The target is a bacterial protein containing the DNA-binding domain of methylated-DNA-[protein]-cysteine S-methyltransferase.

Target sequence: MSPLRTALYNTIRLIPRGKVATYGILAKHFHTSPRAIASMLAANTLLDTYPCYRIIHTDGRIGGYREWTEEKIRRLYADGIKTVWGKIDLWKHEFTKF

Starting nanobody, numbered sequentially along the chain: EVQLVESGGGLVQPGGSLRLSCTTSTSLLRFNSVGWYRQAPGKQRELVASITRRGRAHYADSMKGRFTISRDNARNTVFLEMNNLTTEDTAVYYCNAMRIDPRMEVNAYWGQGTQVTVSS

A model of the two together, with the target as the first chain:
């Protein structure tokens, strides 16, 4: 696993239960693109250790393919985060303190 | 109206085992997932295990391989096998069913809960 991917995975562990972060803020933090962040998170197989389901789009959309979107929604719901019209309320749930 | 009825709770000694059942009033196939949450006194309700329509199970880290979730679609029933129980497992266990509608909103259904008490 690359040093950048390792750092990203350890960074998303900082996001507490009940909070989310955006691809955009992580991309800014690591000086890369949101697409590169998404690609690295897609390789994650240890969802409980590295909660990549807590990363969403800047406009609050969950995104992703149908099956992964359902898994994301399910895990966020277990965290106490509800969607409204397919979006998460970032005023309520956003974590930015990396 | 969707109804979920839990059973199988009770008093058990540390190291013991219990099997919880959750029977739904409609087909399990109508839900994206069905599973179990628990709530100990003074604590938040937490996920224990869930199982998707396709049979993929997910467990909270704290279960440590002691719990097994399974489903029987023909009987509209989801099971939680709980082994090597400790006093930390004492809680009310709730069945939860989740349907995600086409607008990606969660419709959740809850049972009334079943008490599990682990004490010597």
């Amino acid at each position: 696993m690359s040093p950048l991917r390792t750092a990203l995975y350890n960074t998303i562990r900082l996001i507490p239960r009940g909070k989310v972060a955006t691809y955009g803020i992580l991309a800014k933090h690591f000086h890369t693109s949101p697409r590169a962040i998404a690609s690295m998170l897609a390789a994650n197989t240890l969802l409980d250790t590295y909660p990549c389901y807590r990363i969403i789009h800047t406009d609050g959309r969950i995104g992703g393919y149908r099956e992964w979107t359902e898994e994301k929604i399910r895990r966020l719901y277990a965290d106490g985060i509800k969607t409204v019209w397919g979006k998460i309320d970032l005023w309520k749930h956003e974590f930015t303190k990396f | 109206e969707v109804q979920l009825v839990e059973s199988g709770g009770g008093l058990v000694q540390p190291g013991g085992s219990l099997r919880l059942s959750c029977t739904t009033s409609t087909s399990l196939l109508r839900f994206n997932s069905v599973g179990w949450y628990r709530q100990a006194p003074g604590k938040q309700r937490e996920l224990v295990a869930s199982i998707t329509r396709r049979g993929r199970a997910h467990y909270a880290d704290s279960m440590k391989g002691r719990f097994t979730i399974s489903r029987d679609n023909a009987r509209n029933t989801v099971f939680l096998e709980m082994n090597n129980l400790t006093t930390e497992d004492t809680a009310v266990y709730y069945c939860n069913a989740m349907r995600i509608d086409p607008r990606m909103e969660v419709n959740a259904y809850w049972g009334q809960g079943t008490q599990v008490t682990v004490s010597s």

Every structure and outcome here is a computational prediction, untested by experiment.

The first candidate carries Met98Leu, in the binder's CDR3, and is predicted to be neutral. Leucine rests against the target's Arg74 and Tyr77 just as methionine does, so either hydrophobic side chain seems able to cover this patch. The binder also gains hydrogen bonds, from Glu105 to the target's Gly86 backbone and from Trp110 to its Tyr77, without moving up. The starting sequence remains the working design.

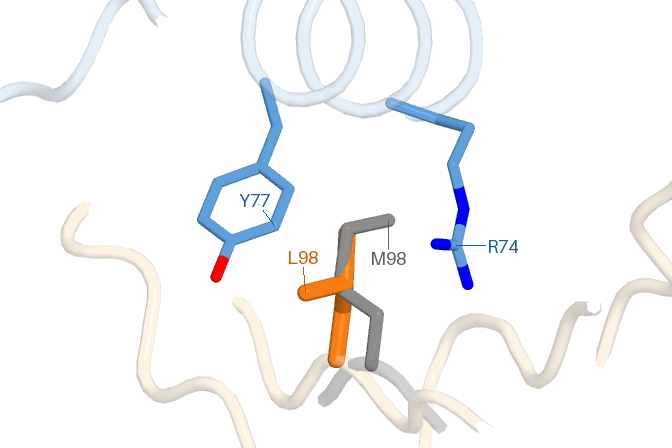
Met98Leu beside the target's Arg74 and Tyr77, with the old side chain gray, the new one orange and target residues blue. Dashes in these pictures mark polar contacts in a single prediction; the text follows the consensus of the predictions, so the two can differ.

Ser50Arg, in CDR2, ranks lower. The original serine hydrogen-bonds to the target's Arg74, whereas the arginine variant cannot be placed reliably on the target. A long, positively charged side chain near the target's Arg74 and Arg75 plausibly brings both repulsion and crowding. Serine stays.

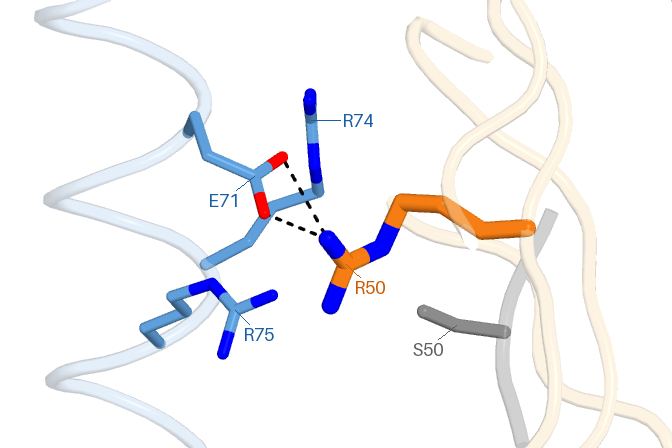
Ser50Arg with the target's Glu71, Arg74 and Arg75.

The next candidate combines Ser33Val in CDR1, Ser50Asn in CDR2 and Arg103Ser in CDR3, and it ranks far lower. In the working design, Ser33 grazes the target's Arg74 and Ser50 hydrogen-bonds to it, while Arg103 lies against the target's Trp85 and makes a backbone-to-backbone hydrogen bond with its Gly86. The variant's position is uncertain, so the loss cannot be traced to any one edit. All three are dropped.

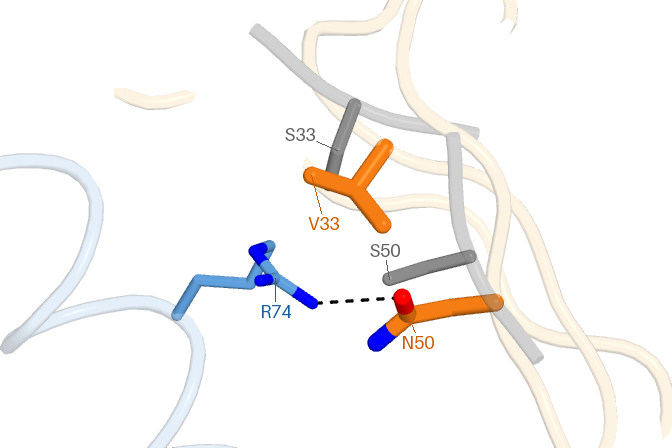
Ser50Asn and Ser33Val near the target's Arg74.

With Met104Tyr, in CDR3, the ranking is essentially unchanged. Methionine contacts the target's Ile73 and Gly86 and has a backbone hydrogen bond to its Thr83; tyrosine keeps only the Gly86 contact. The other interactions therefore appear dispensable here, though the ring brings no advantage and is not adopted.

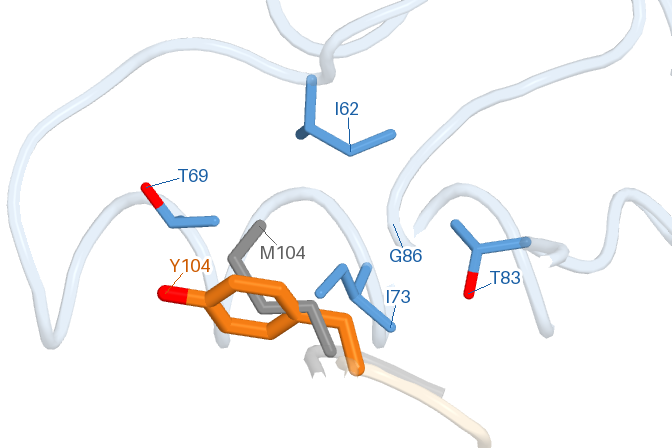
Met104Tyr among the target's Ile62, Thr69, Ile73, Thr83 and Gly86.

Asn32Ala in CDR1, together with Thr52Pro and His58Asn in CDR2, is predicted to be beneficial. Alanine gives up the asparagine's hydrogen bond and packing with the target's Glu70. Neither Thr52 nor His58 has a consistent partner beforehand, but Pro52 now brushes Glu70 and Asn58 sits against the target's Glu71. Elsewhere, the binder's Glu105 loses its hydrogen bond to the target's Trp85 backbone.

Closer engagement of CDR2 with the target helix may outweigh these losses, although no single edit can be credited. This candidate becomes the working design.

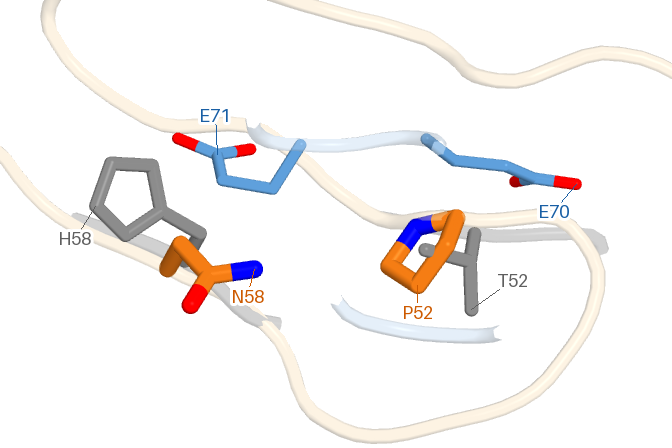
His58Asn and Thr52Pro near the target's Glu70 and Glu71, with the old binder laid onto the new pose.

Ser33Thr ranks far lower. In the new working design, Ser33 hydrogen-bonds to the target's Arg74 through both its backbone and its side chain. Threonine keeps the hydroxyl and adds only a methyl group, yet the prediction settles on no dependable arrangement of the complex. The contacts do not explain so large a drop, and the edit is set aside.

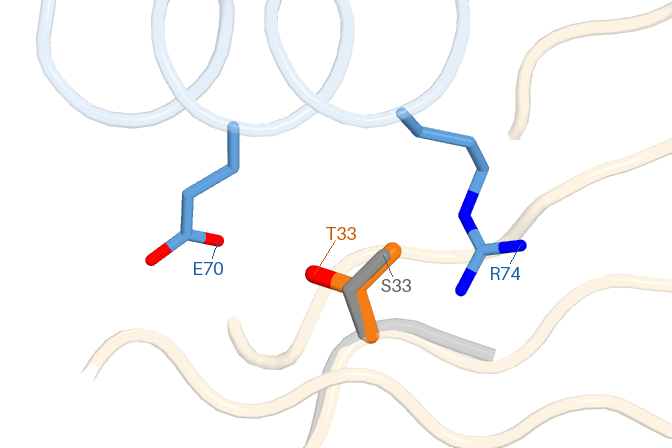
Ser33Thr beside the target's Glu70 and Arg74.

A candidate with Gly35Arg in CDR1, Arg53Leu in CDR2 and Ile100Leu in CDR3 is predicted to be strongly deleterious, and its docking is uncertain. Gly35 lies just within reach of the target's Arg74, so arginine there could add bulk and like charge. Leu53 cannot reproduce the salt bridge from Arg53 to the target's Glu70, and Leu100 reshapes a side chain that covers the target's Glu70 and Ile73. These possible causes cannot be separated, and none of the edits is kept.

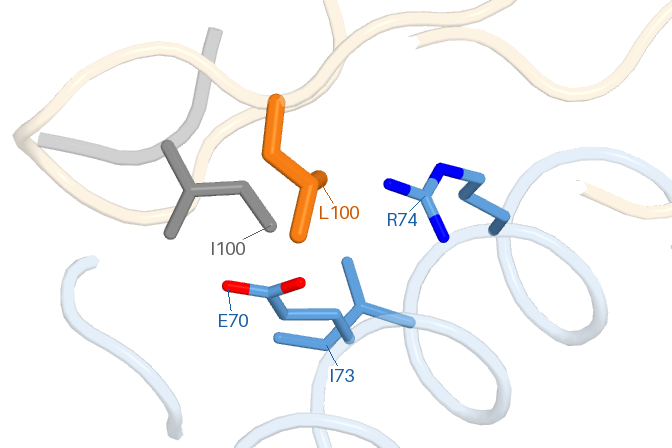
Ile100Leu with the target's Glu70, Ile73 and Arg74.

Arg54Lys, in CDR2, comes out neutral. The arginine sits close to the like-charged Arg66 of the target, and lysine has no lasting target contact at all. Exchanging one positive side chain for another seems to matter little here, and the working design is unchanged.

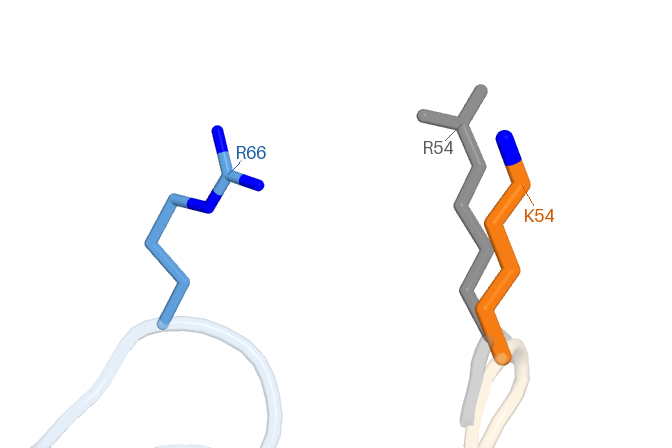
Arg54Lys near the target's Arg66.

For Ile100His, the prediction is also neutral. Histidine lies against the target's Glu70 and Ile73, the same partners that isoleucine has. This suggests that the site needs to be covered but accepts a polar ring as well as an aliphatic group. Isoleucine is retained.

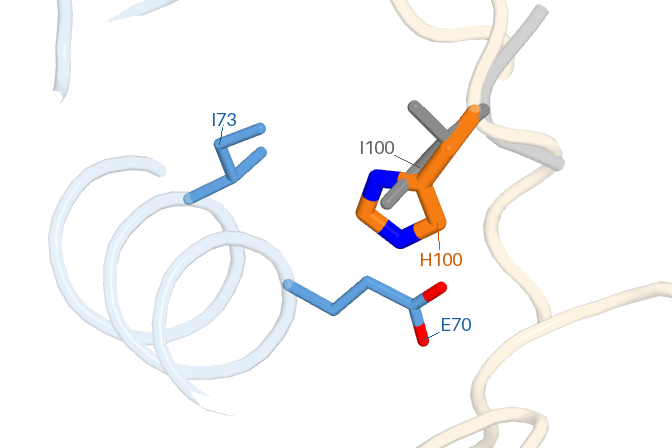
Ile100His against the target's Glu70 and Ile73.

Ala97Asp, at the base of CDR3, ranks far lower. Alanine makes only glancing contact with the target's Arg74. An aspartate might be expected to pair with that arginine, but the variant has no trustworthy placement. One possible reason is that a charged group fits poorly in this confined part of the nanobody: an opposite charge nearby helps only if the geometry lets the two meet. Alanine stays.

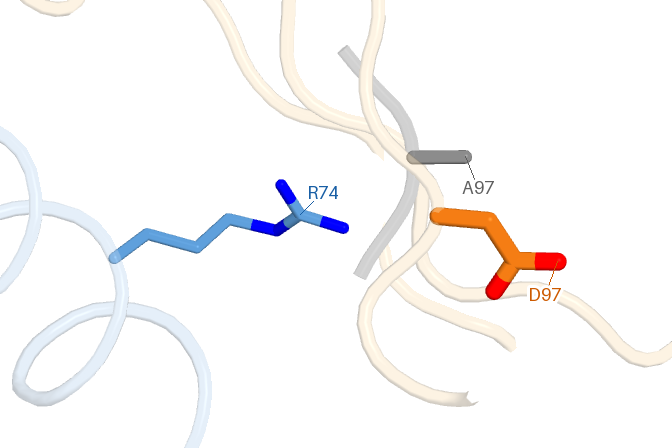
Ala97Asp near the target's Arg74.

Lengthening a CDR3 side chain with Val106Leu is predicted to be neutral. Valine contacts the target's Tyr77, and leucine reaches its Ile73 as well. The binder's Tyr37 and Ser50 also gain packing with the target's Arg74, but its Arg103 and Met104 lose their packing with the target's Trp85 and Gly86, respectively. The gains and losses may simply cancel, and valine is kept.

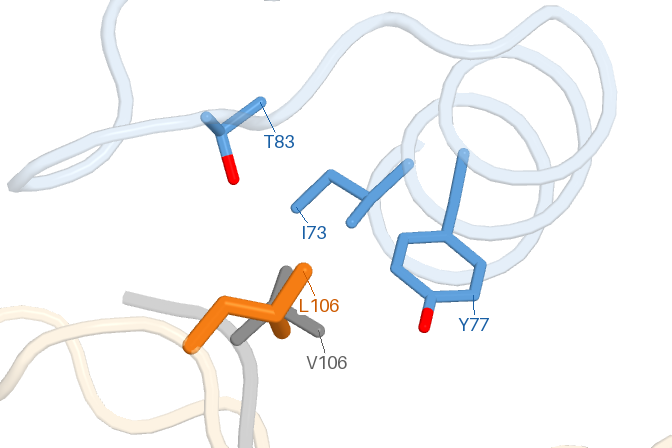
Val106Leu with the target's Ile73, Tyr77 and Thr83.

Ser50Gln ranks about level with the working design. Serine at this stage hydrogen-bonds to the target's Glu71, while glutamine hydrogen-bonds to and leans on its Arg74, and the binder shifts. The binder's Ser33 and Pro52 gain packing with Arg74, and its Leu47 meets the target's Ala78, but Ser33 and Tyr37 lose their hydrogen bonds to Arg74.

Position 50 can thus hold a longer uncharged side chain, which suggests that charge contributes to the earlier result with arginine. The edit is not carried forward.

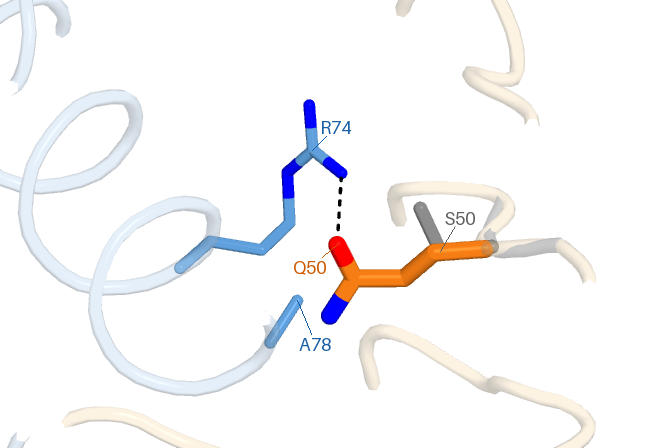
Ser50Gln with the target's Arg74 and Ala78, the old binder laid onto the new pose.

Together, Ser33Gly, Arg53Glu and Ile100Leu are predicted to be deleterious. Gly33 keeps the backbone hydrogen bond to the target's Arg74 but loses the side-chain one. Glu53 likewise keeps its backbone bond to the target's Glu70, but replaces a salt bridge with a like charge. Leu100 preserves the contacts with the target's Glu70 and Ile73. The lost polar interactions are the likelier cause, though neither is tested alone, and the set is discarded.

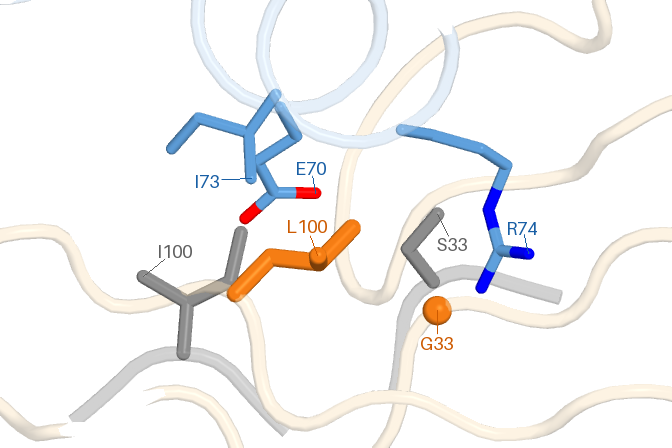
Ser33Gly and Ile100Leu with the target's Glu70, Ile73 and Arg74.

Gly35Phe, Gly55Leu in CDR2 and Ala108Ser in CDR3 give a candidate that ranks far lower, with no well-defined position on the target. Gly35 and Gly55 just skim the target's Arg74 and Glu67, respectively, and Ala108 rests on its Tyr77. Large side chains in place of glycines could crowd the interface or strain the backbone, while serine makes a hydrophobic contact more polar. Which matters most is unresolved, and all are dropped.

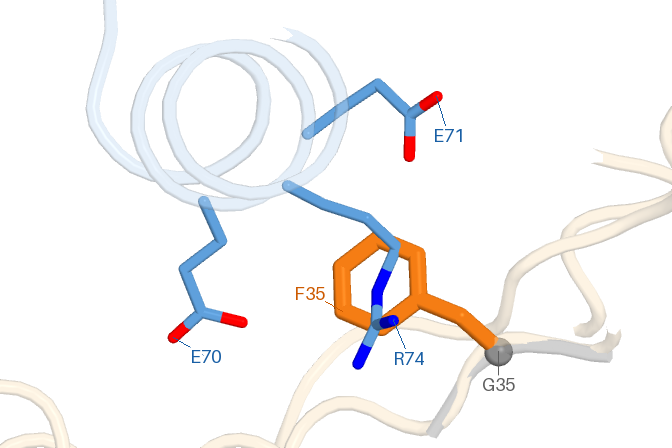
Gly35Phe near the target's Glu70, Glu71 and Arg74, with the variant laid onto the earlier design's pose.

Asn58Phe ranks far higher. Asparagine touches only the target's Glu71, whereas phenylalanine keeps that contact and extends to the target's Trp68. Because the edit comes alone, the gain belongs to this position. A broad nonpolar ring probably suits it by covering both the tryptophan and the aliphatic part of the glutamate, something the smaller, more polar asparagine and the original histidine do not do. Phe58 enters the working design.

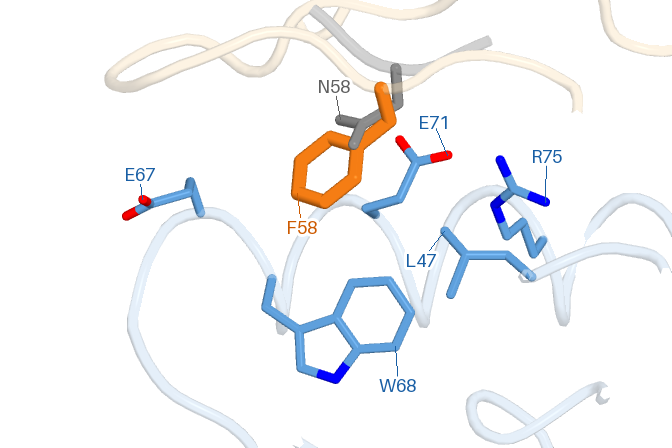
Asn58Phe among the target's Leu47, Glu67, Trp68, Glu71 and Arg75.

The combination of Ser33Asp, Arg53Ser and Arg103Gly is predicted to be strongly deleterious. It replaces the hydroxyl that bonds to the target's Arg74, the charge that pairs with its Glu70 and the side chain that lies on its Trp85. The resulting complex is too uncertain to show which change matters, so the working design keeps all three original residues.

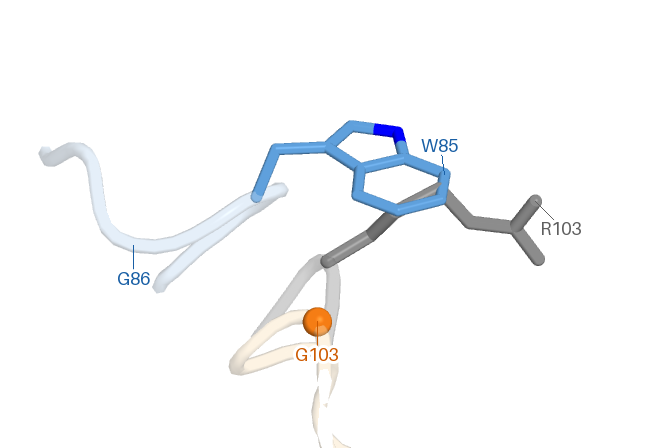
Arg103Gly beside the target's Trp85 and Gly86.

Ser33Thr, now made in the design containing Phe58, ranks higher. Threonine keeps the backbone hydrogen bond to the target's Arg74, though not serine's side-chain bond. The binder's Arg56 gains contact with the target's Glu67, its Glu105 with the target's Val84, and its Val106 forms a backbone-to-backbone hydrogen bond with the target's Thr83. Meanwhile, the binder's Arg103 loses its backbone bond to the target's Gly86, and its Met104 lets go of the target's Ile73 and Thr83.

These exchanges do not clearly explain the gain. The same edit ranked far lower before Phe58 was present, so its effect depends on context; perhaps the aromatic contact steadies the complex enough for the loops to adjust. Thr33 joins the working design.

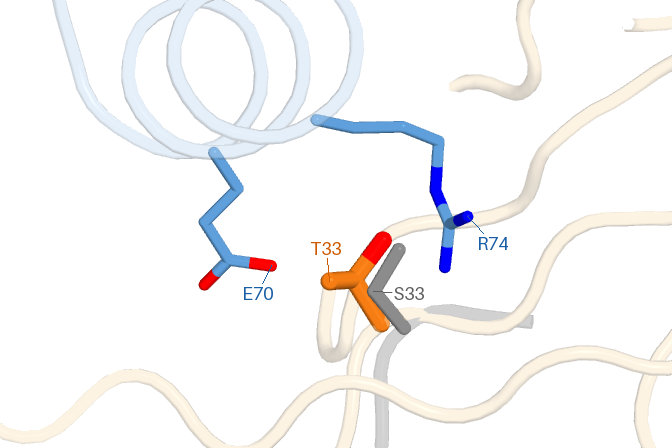
Ser33Thr with the target's Glu70 and Arg74.

Ala32Asn, Pro52Thr and Arg54Gly are jointly predicted to be beneficial. Unlike alanine, the restored Asn32 touches and hydrogen-bonds to the target's Glu70. Proline lies against the target's Glu67 and Glu70, while the restored Thr52 contacts Glu67 and can donate a hydrogen bond to it. Position 54 only grazes Glu67, whether arginine or glycine.

Elsewhere in the binder, Thr33 gains a side-chain hydrogen bond to the target's Arg74, Ser50 settles against that arginine, and Arg103 regains its backbone bond to the target's Gly86. Arg53 loses its contacts with Glu70, including the salt bridge. Uncharged donors may serve these glutamates well enough to compensate, but the credit cannot be divided. All three edits are carried forward.

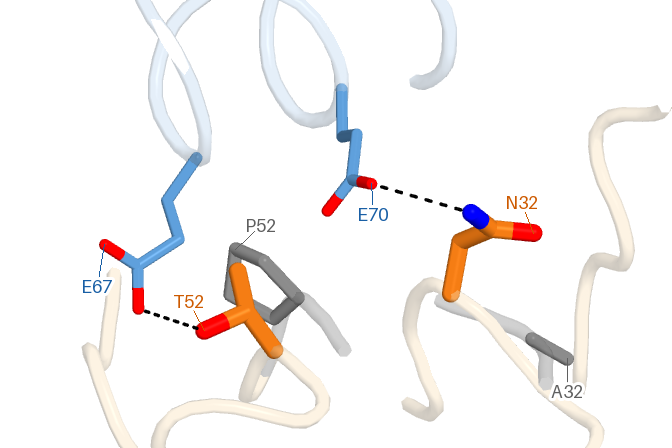
Pro52Thr and Ala32Asn with the target's Glu67 and Glu70.

This working design is the best overall. It ranks far higher than the start, has a confidently predicted interface, and differs from the starting sequence only by Ser33Thr, Arg54Gly and His58Phe.

Final sequence: EVQLVESGGGLVQPGGSLRLSCTTSTSLLRFNTVGWYRQAPGKQRELVASITRGGRAFYADSMKGRFTISRDNARNTVFLEMNNLTTEDTAVYYCNAMRIDPRMEVNAYWGQGTQVTVSS

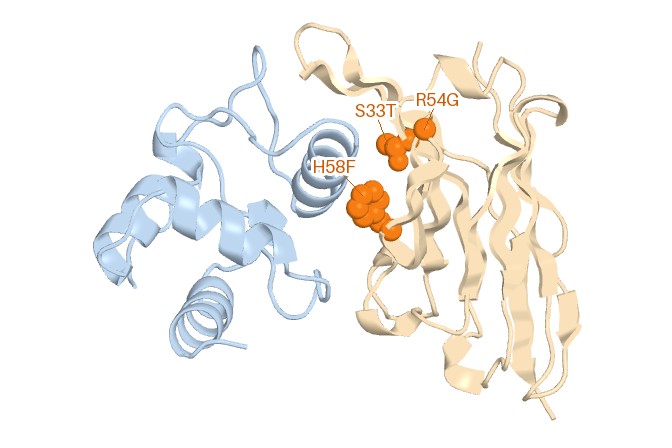
The whole final complex, with the target pale blue, the binder pale orange and side chains that differ from the start as orange spheres.

The predictions favor a binder that surrounds the target's helical stretch from Glu67 to Tyr77. The clearest gain comes from phenylalanine at binder position 58, covering the target's Trp68 and Glu71. The target's Arg74 is the hub, held by hydrogen bonds from the binder's Thr33, Tyr37 and Asn96 and flanked by its Leu47, Ser50 and Met98. Uncharged donors at binder positions 32, 50 and 52 meet the target's Glu70, Glu71 and Glu67, respectively.

In CDR3, the predictions favor mostly hydrophobic cover for the target's Ile73 and Tyr77 from positions 98, 100, 104, 106 and 108, with some freedom of shape at the first four. At the edges, the binder's Arg103 lies against the target's Trp85, and its framework Asp61 and Lys64 hydrogen-bond to the target loop from Thr45 to Thr49, although these contacts are not tested individually.

The predictions argue against arginine at binder position 50 and aspartate at 97, both near the target's Arg74. Bulky replacements for the binder's Gly35 are also suspect, though they appear only alongside other edits. Threonine at position 33 is favored only with Phe58 in place.